Biochemist: The target is a bacterial TfoX C-terminal domain-containing protein: MKQNRKLIELRNIGKKIAVRLNEVGIFSENELRVIGPAEAHRMIKKKYANEVLPVCYYLYSFEGALKDKHWNEIDENRKRELRNQIS
The starting binder is this nanobody: QVQLQESGGGLVQAGGSLRLSCAASGSISLIFITGWYRQAPGKQRELLASITLFGGIQYADSVKDRFTISRDNAKNTVYLQINSLKPEDTAVYYCNSQVLSSSRRLQTYWGQGTQVTVSS

Predicted structure:
């Protein structure tokens, strides 16, 4: 059973992204895990509708954070599944 | 399909206290975060406090020493204890919940509000 880490302790999550997660009500690993990478991405996109949100810095980074992997280590089939969840 | 009902408002003398309640009912799958807001006439609605599914609590700086948010999961009710009330706290107080559906989508619900009036 893993301890609930702060967002900035997660792989792939820097200060800017942590702030944006906070703005949508996600303050820790457990909250990110319950919401999931796709909804977290969609919630941020809703607040930042006029920005392009690169999936490598958001969607894939959230997935990698929960799996302790760098976002570019996520296999291509999984990346496609994630993209389908936010389209 | 979720209803939020605030209660506990009213008229109170400066220095007094009230406990506001936000009871959730209906087709509730998972309440991810509940927040208390207030809106005074002519002002924008402001967030006062929030509590997350895992017990994370945030307060606005303006109220953090006087207000306390808490939750009773058995009753699906979130409380806001508001102490040391000042006339400036006069407002309609609203609760807001974001509910996570089975498809992992958040749906936002607001209550109707409860009036708090603080007399000098």
């Amino acid at each position: 059973m893993k301890q609930n880490r702060k967002l900035i302790e997660l792989r792939n999550i820097g200060k800017k992204i942590a702030v944006r997660l906070n703005e949508v009500g996600i303050f820790s690993e457990n909250e990110l895990r319950v919401i999931g990478p796709a909804e977290a991405h969609r919630m941020i996109k809703k607040k930042y509708a006029n920005e392009v949100l690169p999936v490598c810095y958001y969607l894939y980074s959230f997935e990698g954070a929960l799996k302790d992997k760098h976002w570019n280590e996520i296999d291509e089939n999984r990346k496609r599944e994630l993209r389908n969840q936010i389209s | 399909q979720v209803q939020l009902q605030e209660s506990g408002g009213g008229l109170v003398q400066a220095g007094g206290s009230l406990r506001l309640s936000c009871a959730a009912s209906g087709s509730i799958s998972l309440i991810f975060i509940t927040g208390w807001y207030r809106q005074a006439p002519g002002k924008q609605r402001e967030l006062l406090a929030s509590i997350t599914l895992f017990g994370g609590i945030q307060y606005a700086d303006s109220v953090k020493d006087r207000f306390t948010i808490s939750r009773d999961n058995a009753k699906n009710t979130v409380y806001l204890q508001i102490n040391s009330l000042k006339p400036e706290d006069t407002a309609v107080y609203y609760c807001n919940s974001q509910v996570l559906s089975s498809s992992r989508r958040l749906q936002t619900y607001w209550g109707q509000g409860t009036q708090v009036t603080v007399s000098s």
How does it sit?

Structural biologist: All structures and binding outcomes here come from computation, not measurement. Numbering each chain sequentially, F32 in CDR1 lies against target G25, I26, E31 and I35. CDR2 covers target F27, E31 and V34, while CDR3 reaches from R33 to M43.

Biochemist: In the first trial, can R104→G in CDR3 out-bind the start?

Structural biologist: No, it is predicted to fall far short. The arginine hydrogen-bonds to target R33's backbone, and without it no reliable pose emerges. This design may need that anchor.

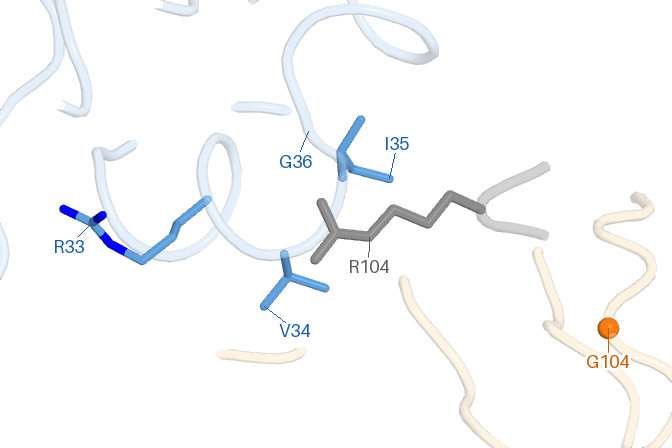
R104→G, overlaid on the earlier pose, near target R33 and V34, with the old side chain gray, the new orange and target residues blue. Only one of the repeated predictions is pictured each time, with dashes for its possible hydrogen bonds; the text goes by what most predictions agree on, which may be fewer bonds.

Biochemist: Does F32→W with G56→T and L106→T bind less or more avidly?

Structural biologist: More avidly, by prediction, so this becomes the incumbent. W32 keeps much of the packing, and its ring can donate a hydrogen bond, here to target V24's backbone. T56 in CDR2 reaches target F27. T106 gives up target I35 but adds a hydrogen bond to E39. No single mutation can take the credit.

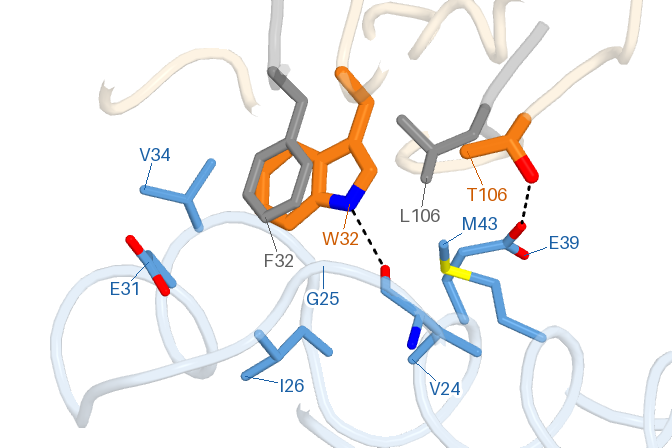
F32→W and L106→T beside target V24, G25, E39 and M43.

Biochemist: Claim: T106→D and the incumbent bind about equally. True or false?

Structural biologist: False; predicted binding is far worse, with no dependable pose. Threonine hydrogen-bonds to target E39 and rests against M43, whereas aspartate would probably repel that glutamate.

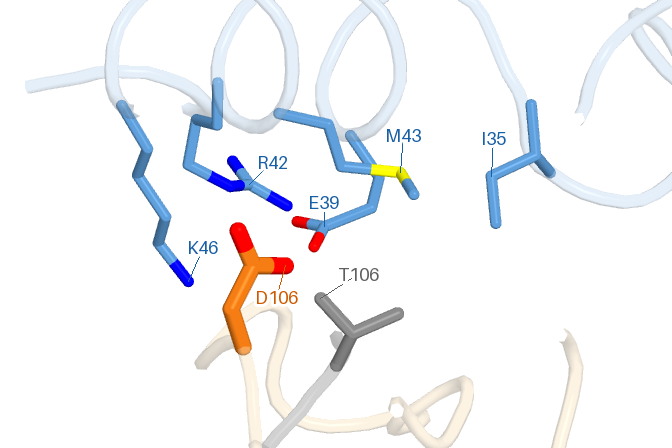
T106→D, overlaid on the earlier pose, near target E39 and M43.

Biochemist: What does R105→D in CDR3 do to binding?

Structural biologist: Decline, a steep one in the prediction. R105 lies against target R42 despite their like charges, yet aspartate yields no credible pose. Lost packing or repulsion from nearby target E39 may be responsible.

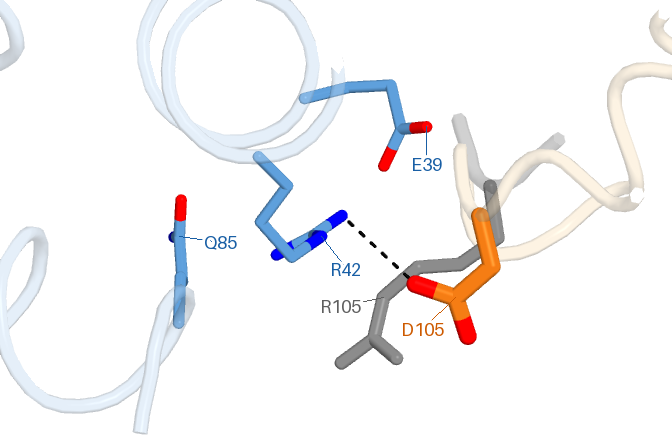
R105→D near target E39 and R42.

Biochemist: Can Q98→V in CDR3 out-bind the incumbent?

Structural biologist: Yes, it is predicted to, and V98 is carried forward. Both residues only graze target M43, and binder R104 loses a backbone hydrogen bond to target R42, so the contacts don't explain the gain.

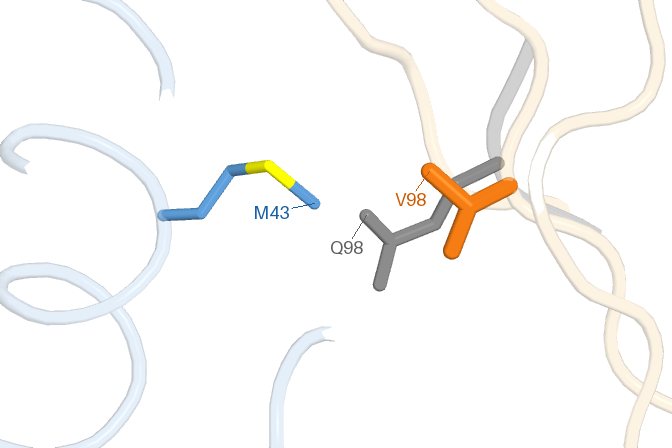
Q98→V near target M43.

Biochemist: Is binding weaker or stronger with T52→D, T56→Q and R104→Y?

Structural biologist: Much weaker, as modelled, and the pose is uncertain. In the incumbent, the CDR2 threonines lie against target F27, and R104 bonds to target V34's backbone. Aspartate near target E31 is one suspect, but the three mutations can't be separated.

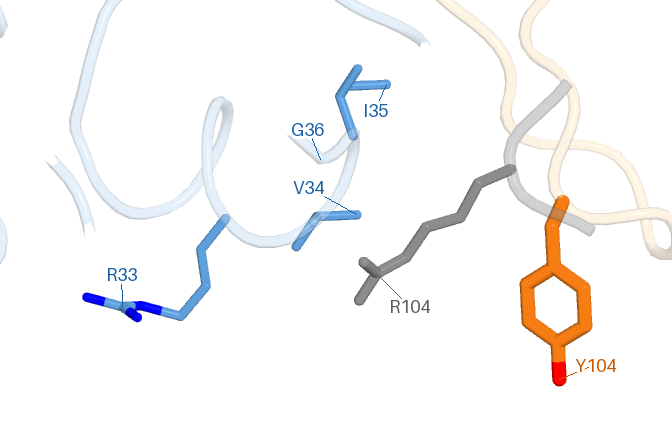
R104→Y near target R33, V34 and I35.

Biochemist: Claim: W32→Y with F54→R leaves binding about equal. True?

Structural biologist: False; computed binding is far worse, without a trustworthy pose. W32 spans target V24 to I35, and F54 in CDR2 covers target E31 and V34. Tyrosine may not reproduce tryptophan's reach, though this pair doesn't isolate that.

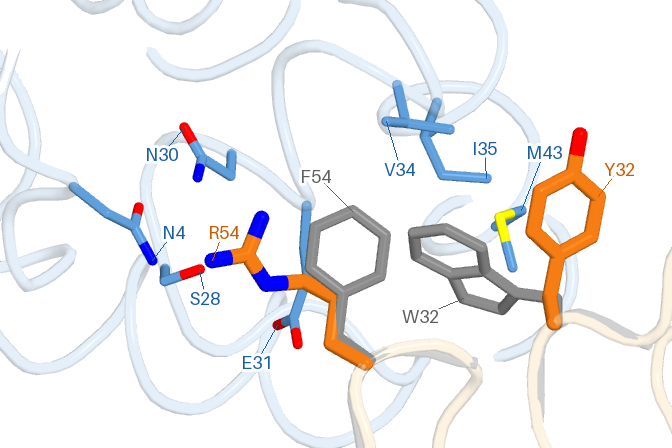
W32→Y and F54→R, overlaid on the earlier pose, near target E31, V34 and I35.

Biochemist: A verdict on I33→L with T52→N?

Structural biologist: Improvement, by prediction, and both stay. In CDR1, I33 only brushes target G25, while leucine settles against V24 and G25. N52 keeps the contact with target F27, and its amide hydrogen-bonds to G25's backbone and to E31. Either mutation could contribute.

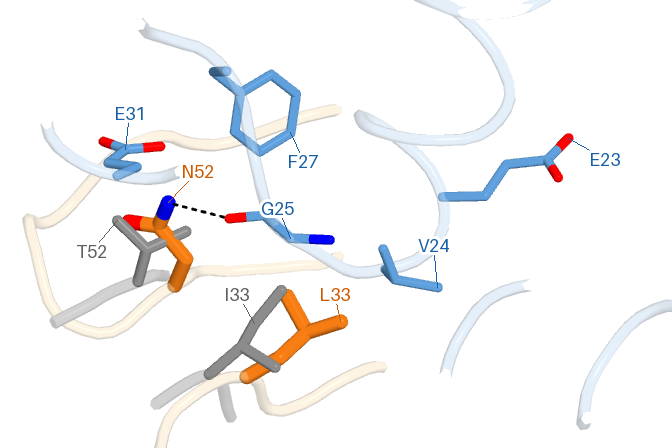
T52→N and I33→L beside target V24, G25, F27 and E31.

Biochemist: Can F54→S, Q58→Y and T106→Y together beat the incumbent?

Structural biologist: No, they are expected to fall well short. S54 gains a hydrogen bond to target E31, but Y58 in CDR2 loses glutamine's contact with target F27. Y106 reaches target I35 while forfeiting threonine's side-chain bond to E39, and binder R105 loses its salt bridge to that glutamate.

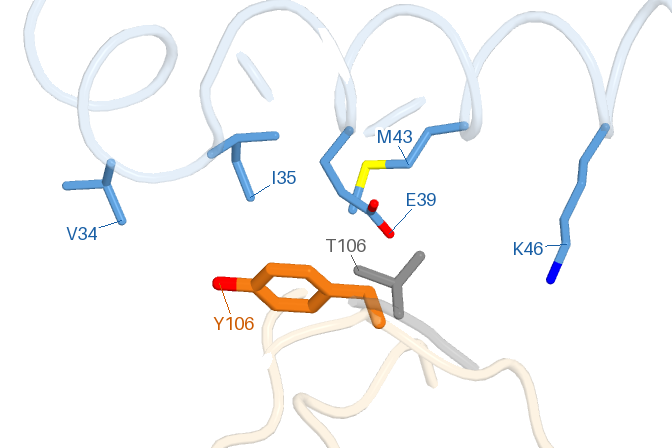
T106→Y near target I35, E39 and M43.

Biochemist: Does F54→S alone bind less or more avidly?

Structural biologist: More avidly, the prediction says, making it the incumbent. A hydroxyl bonding to target E31 plausibly suits that carboxylate better than a phenyl ring does, and binder N52 now packs against target G25. The previous loss therefore points to one or both tyrosines.

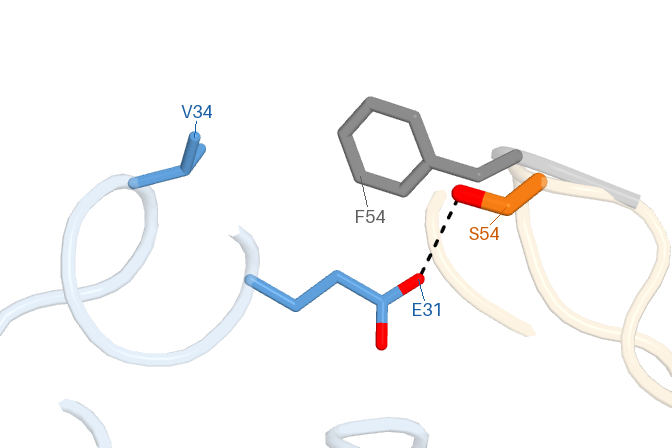
F54→S beside target E31 and V34.

Biochemist: Claim: R104→G, made on this incumbent, binds about equally. True or false?

Structural biologist: True, about equally in the model, so R104 stays. Its bonds to the backbone of target R33 and V34 disappear, and glycine merely skims I35 and E39. Unlike the start, this design may have enough other contacts to spare the arginine.

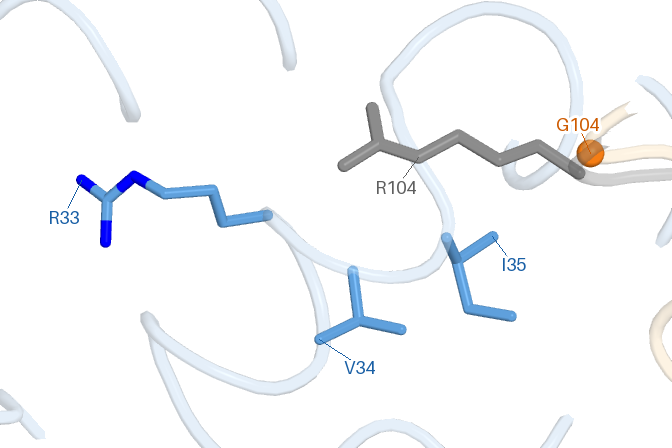
R104→G near target R33, V34 and I35.

Biochemist: The effect of S54→R with R104→N?

Structural biologist: None is predicted, and the incumbent stands. R54 replaces serine's hydrogen bond with a salt bridge to target E31, while N104 loses arginine's backbone bonds and hardly meets the target. The effects may cancel, or both may be small.

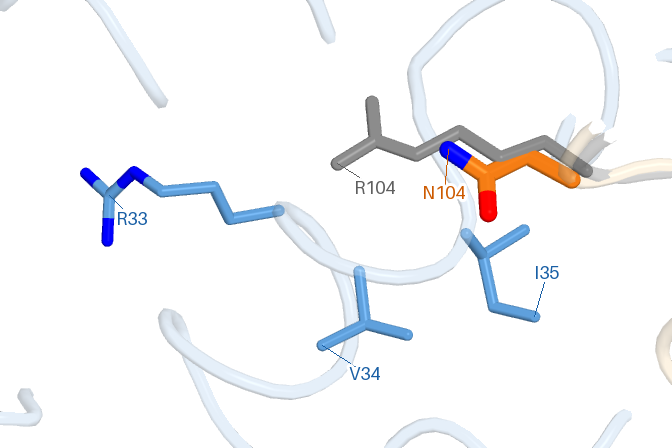
R104→N near target R33, V34 and I35.

Biochemist: Can L33→M, N52→Y and L100→F out-bind the incumbent?

Structural biologist: No, predicted binding drops sharply. M33 loses hold of target V24 and G25. Y52 still packs but lacks both of asparagine's hydrogen bonds, and binder S54 and Y37 lose theirs too. F100 in CDR3 adds contact with target V34, which apparently cannot compensate.

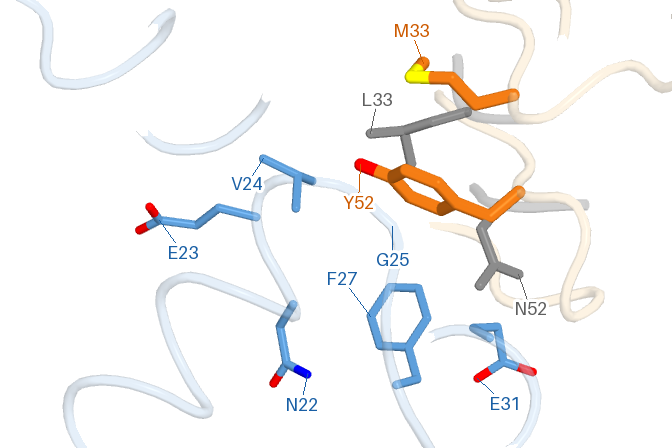
N52→Y and L33→M near target V24, G25, F27 and E31.

Biochemist: Does W32→T bind less or more avidly?

Structural biologist: Far less avidly, as computed. Threonine keeps only the contact with target I35, losing G25, E31 and the bond to V24's backbone. Binder Y37 also lets go of target K47. This single mutation suggests the site needs a large ring.

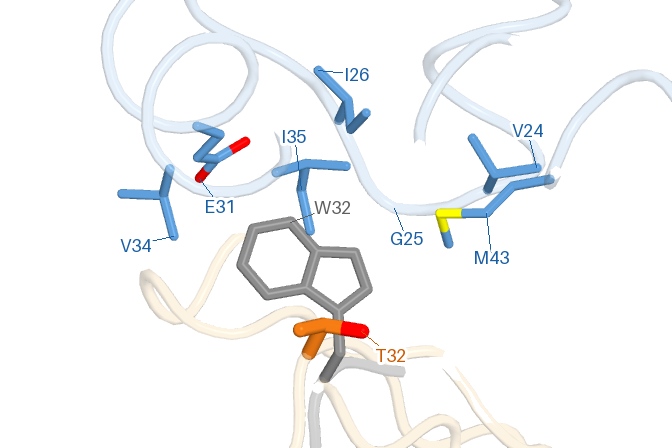
W32→T near target V24, G25, E31 and I35.

Biochemist: Claim: S54→T with T56→V ties the incumbent. True or false?

Structural biologist: True in the prediction, so neither is adopted. T54 retains a hydroxyl for target E31, and valine, shaped like threonine, still lies against target F27. Position 56 seems not to need its hydroxyl.

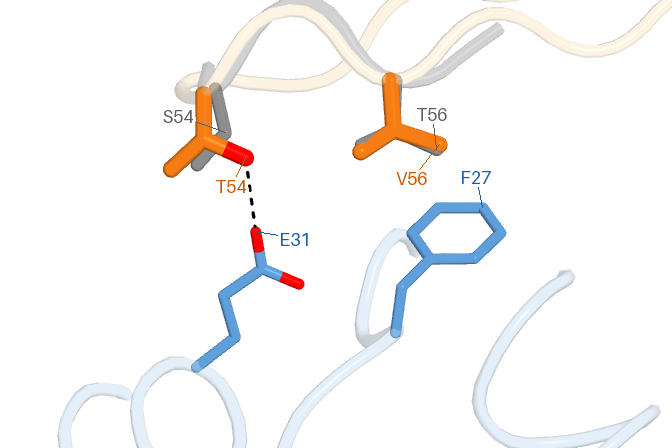
S54→T and T56→V beside target F27 and E31.

Biochemist: And a verdict on N52→D with T56→S?

Structural biologist: Decline, predicted to be large, with no convincing pose. Aspartate cannot donate asparagine's hydrogen bonds and would probably repel target E31, while serine offers less surface to target F27. Both variants containing D52 fare badly, though neither isolates it.

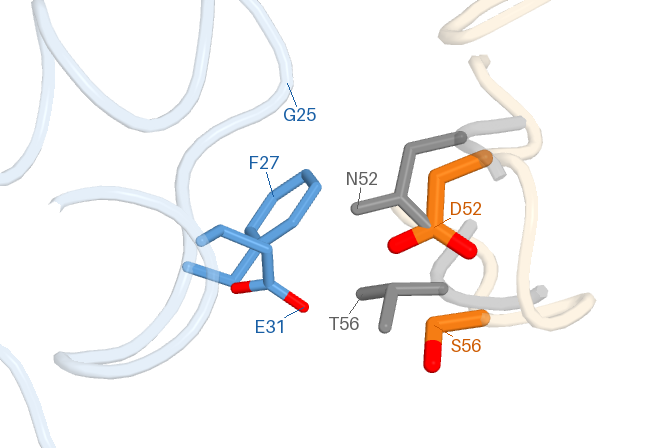
N52→D and T56→S near target G25, F27 and E31.

Biochemist: Which design is best overall?

Structural biologist: The one carrying F32→W, I33→L, T52→N, F54→S, G56→T, Q98→V and L106→T. It has a confidently modelled interface and is predicted to bind far better than the start: QVQLQESGGGLVQAGGSLRLSCAASGSISLIWLTGWYRQAPGKQRELLASINLSGTIQYADSVKDRFTISRDNAKNTVYLQINSLKPEDTAVYYCNSVVLSSSRRTQTYWGQGTQVTVSS

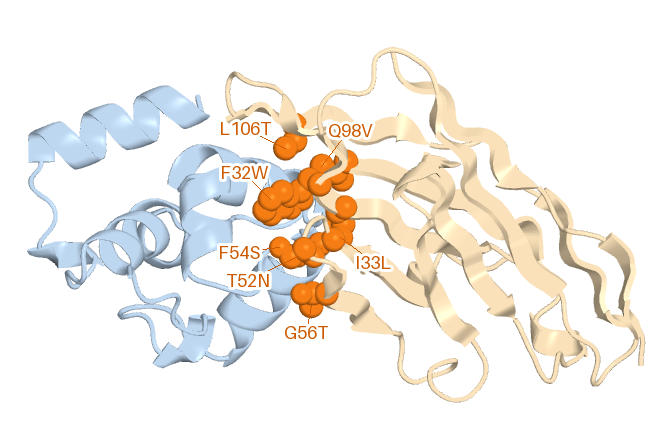
The final complex, with the target pale blue, the binder pale orange and side chains that differ from the start as orange spheres.

Biochemist: So what does this target want from a binder?

Structural biologist: The predictions favor nonpolar packing along target V24, G25, F27 and I35, with hydrogen-bond donors for its exposed backbone and for E31 and E39. On the binder, that means tryptophan at 32, leucine at 33 and asparagine at 52. Position 54 suits a partner for target E31, such as serine or threonine, and 56 suits threonine or valine against target F27. Arginine at 105 and threonine at 106 engage target E39. Valine at 98 helps for unclear reasons, and arginine at 104 seems dispensable only in the more developed interface.

The predictions argue against shrinking W32 and against aspartate at 105, 106 and probably 52, all near target glutamates. Tyrosines at 52, 58 and 106 are also suspect, though they appear only alongside other mutations.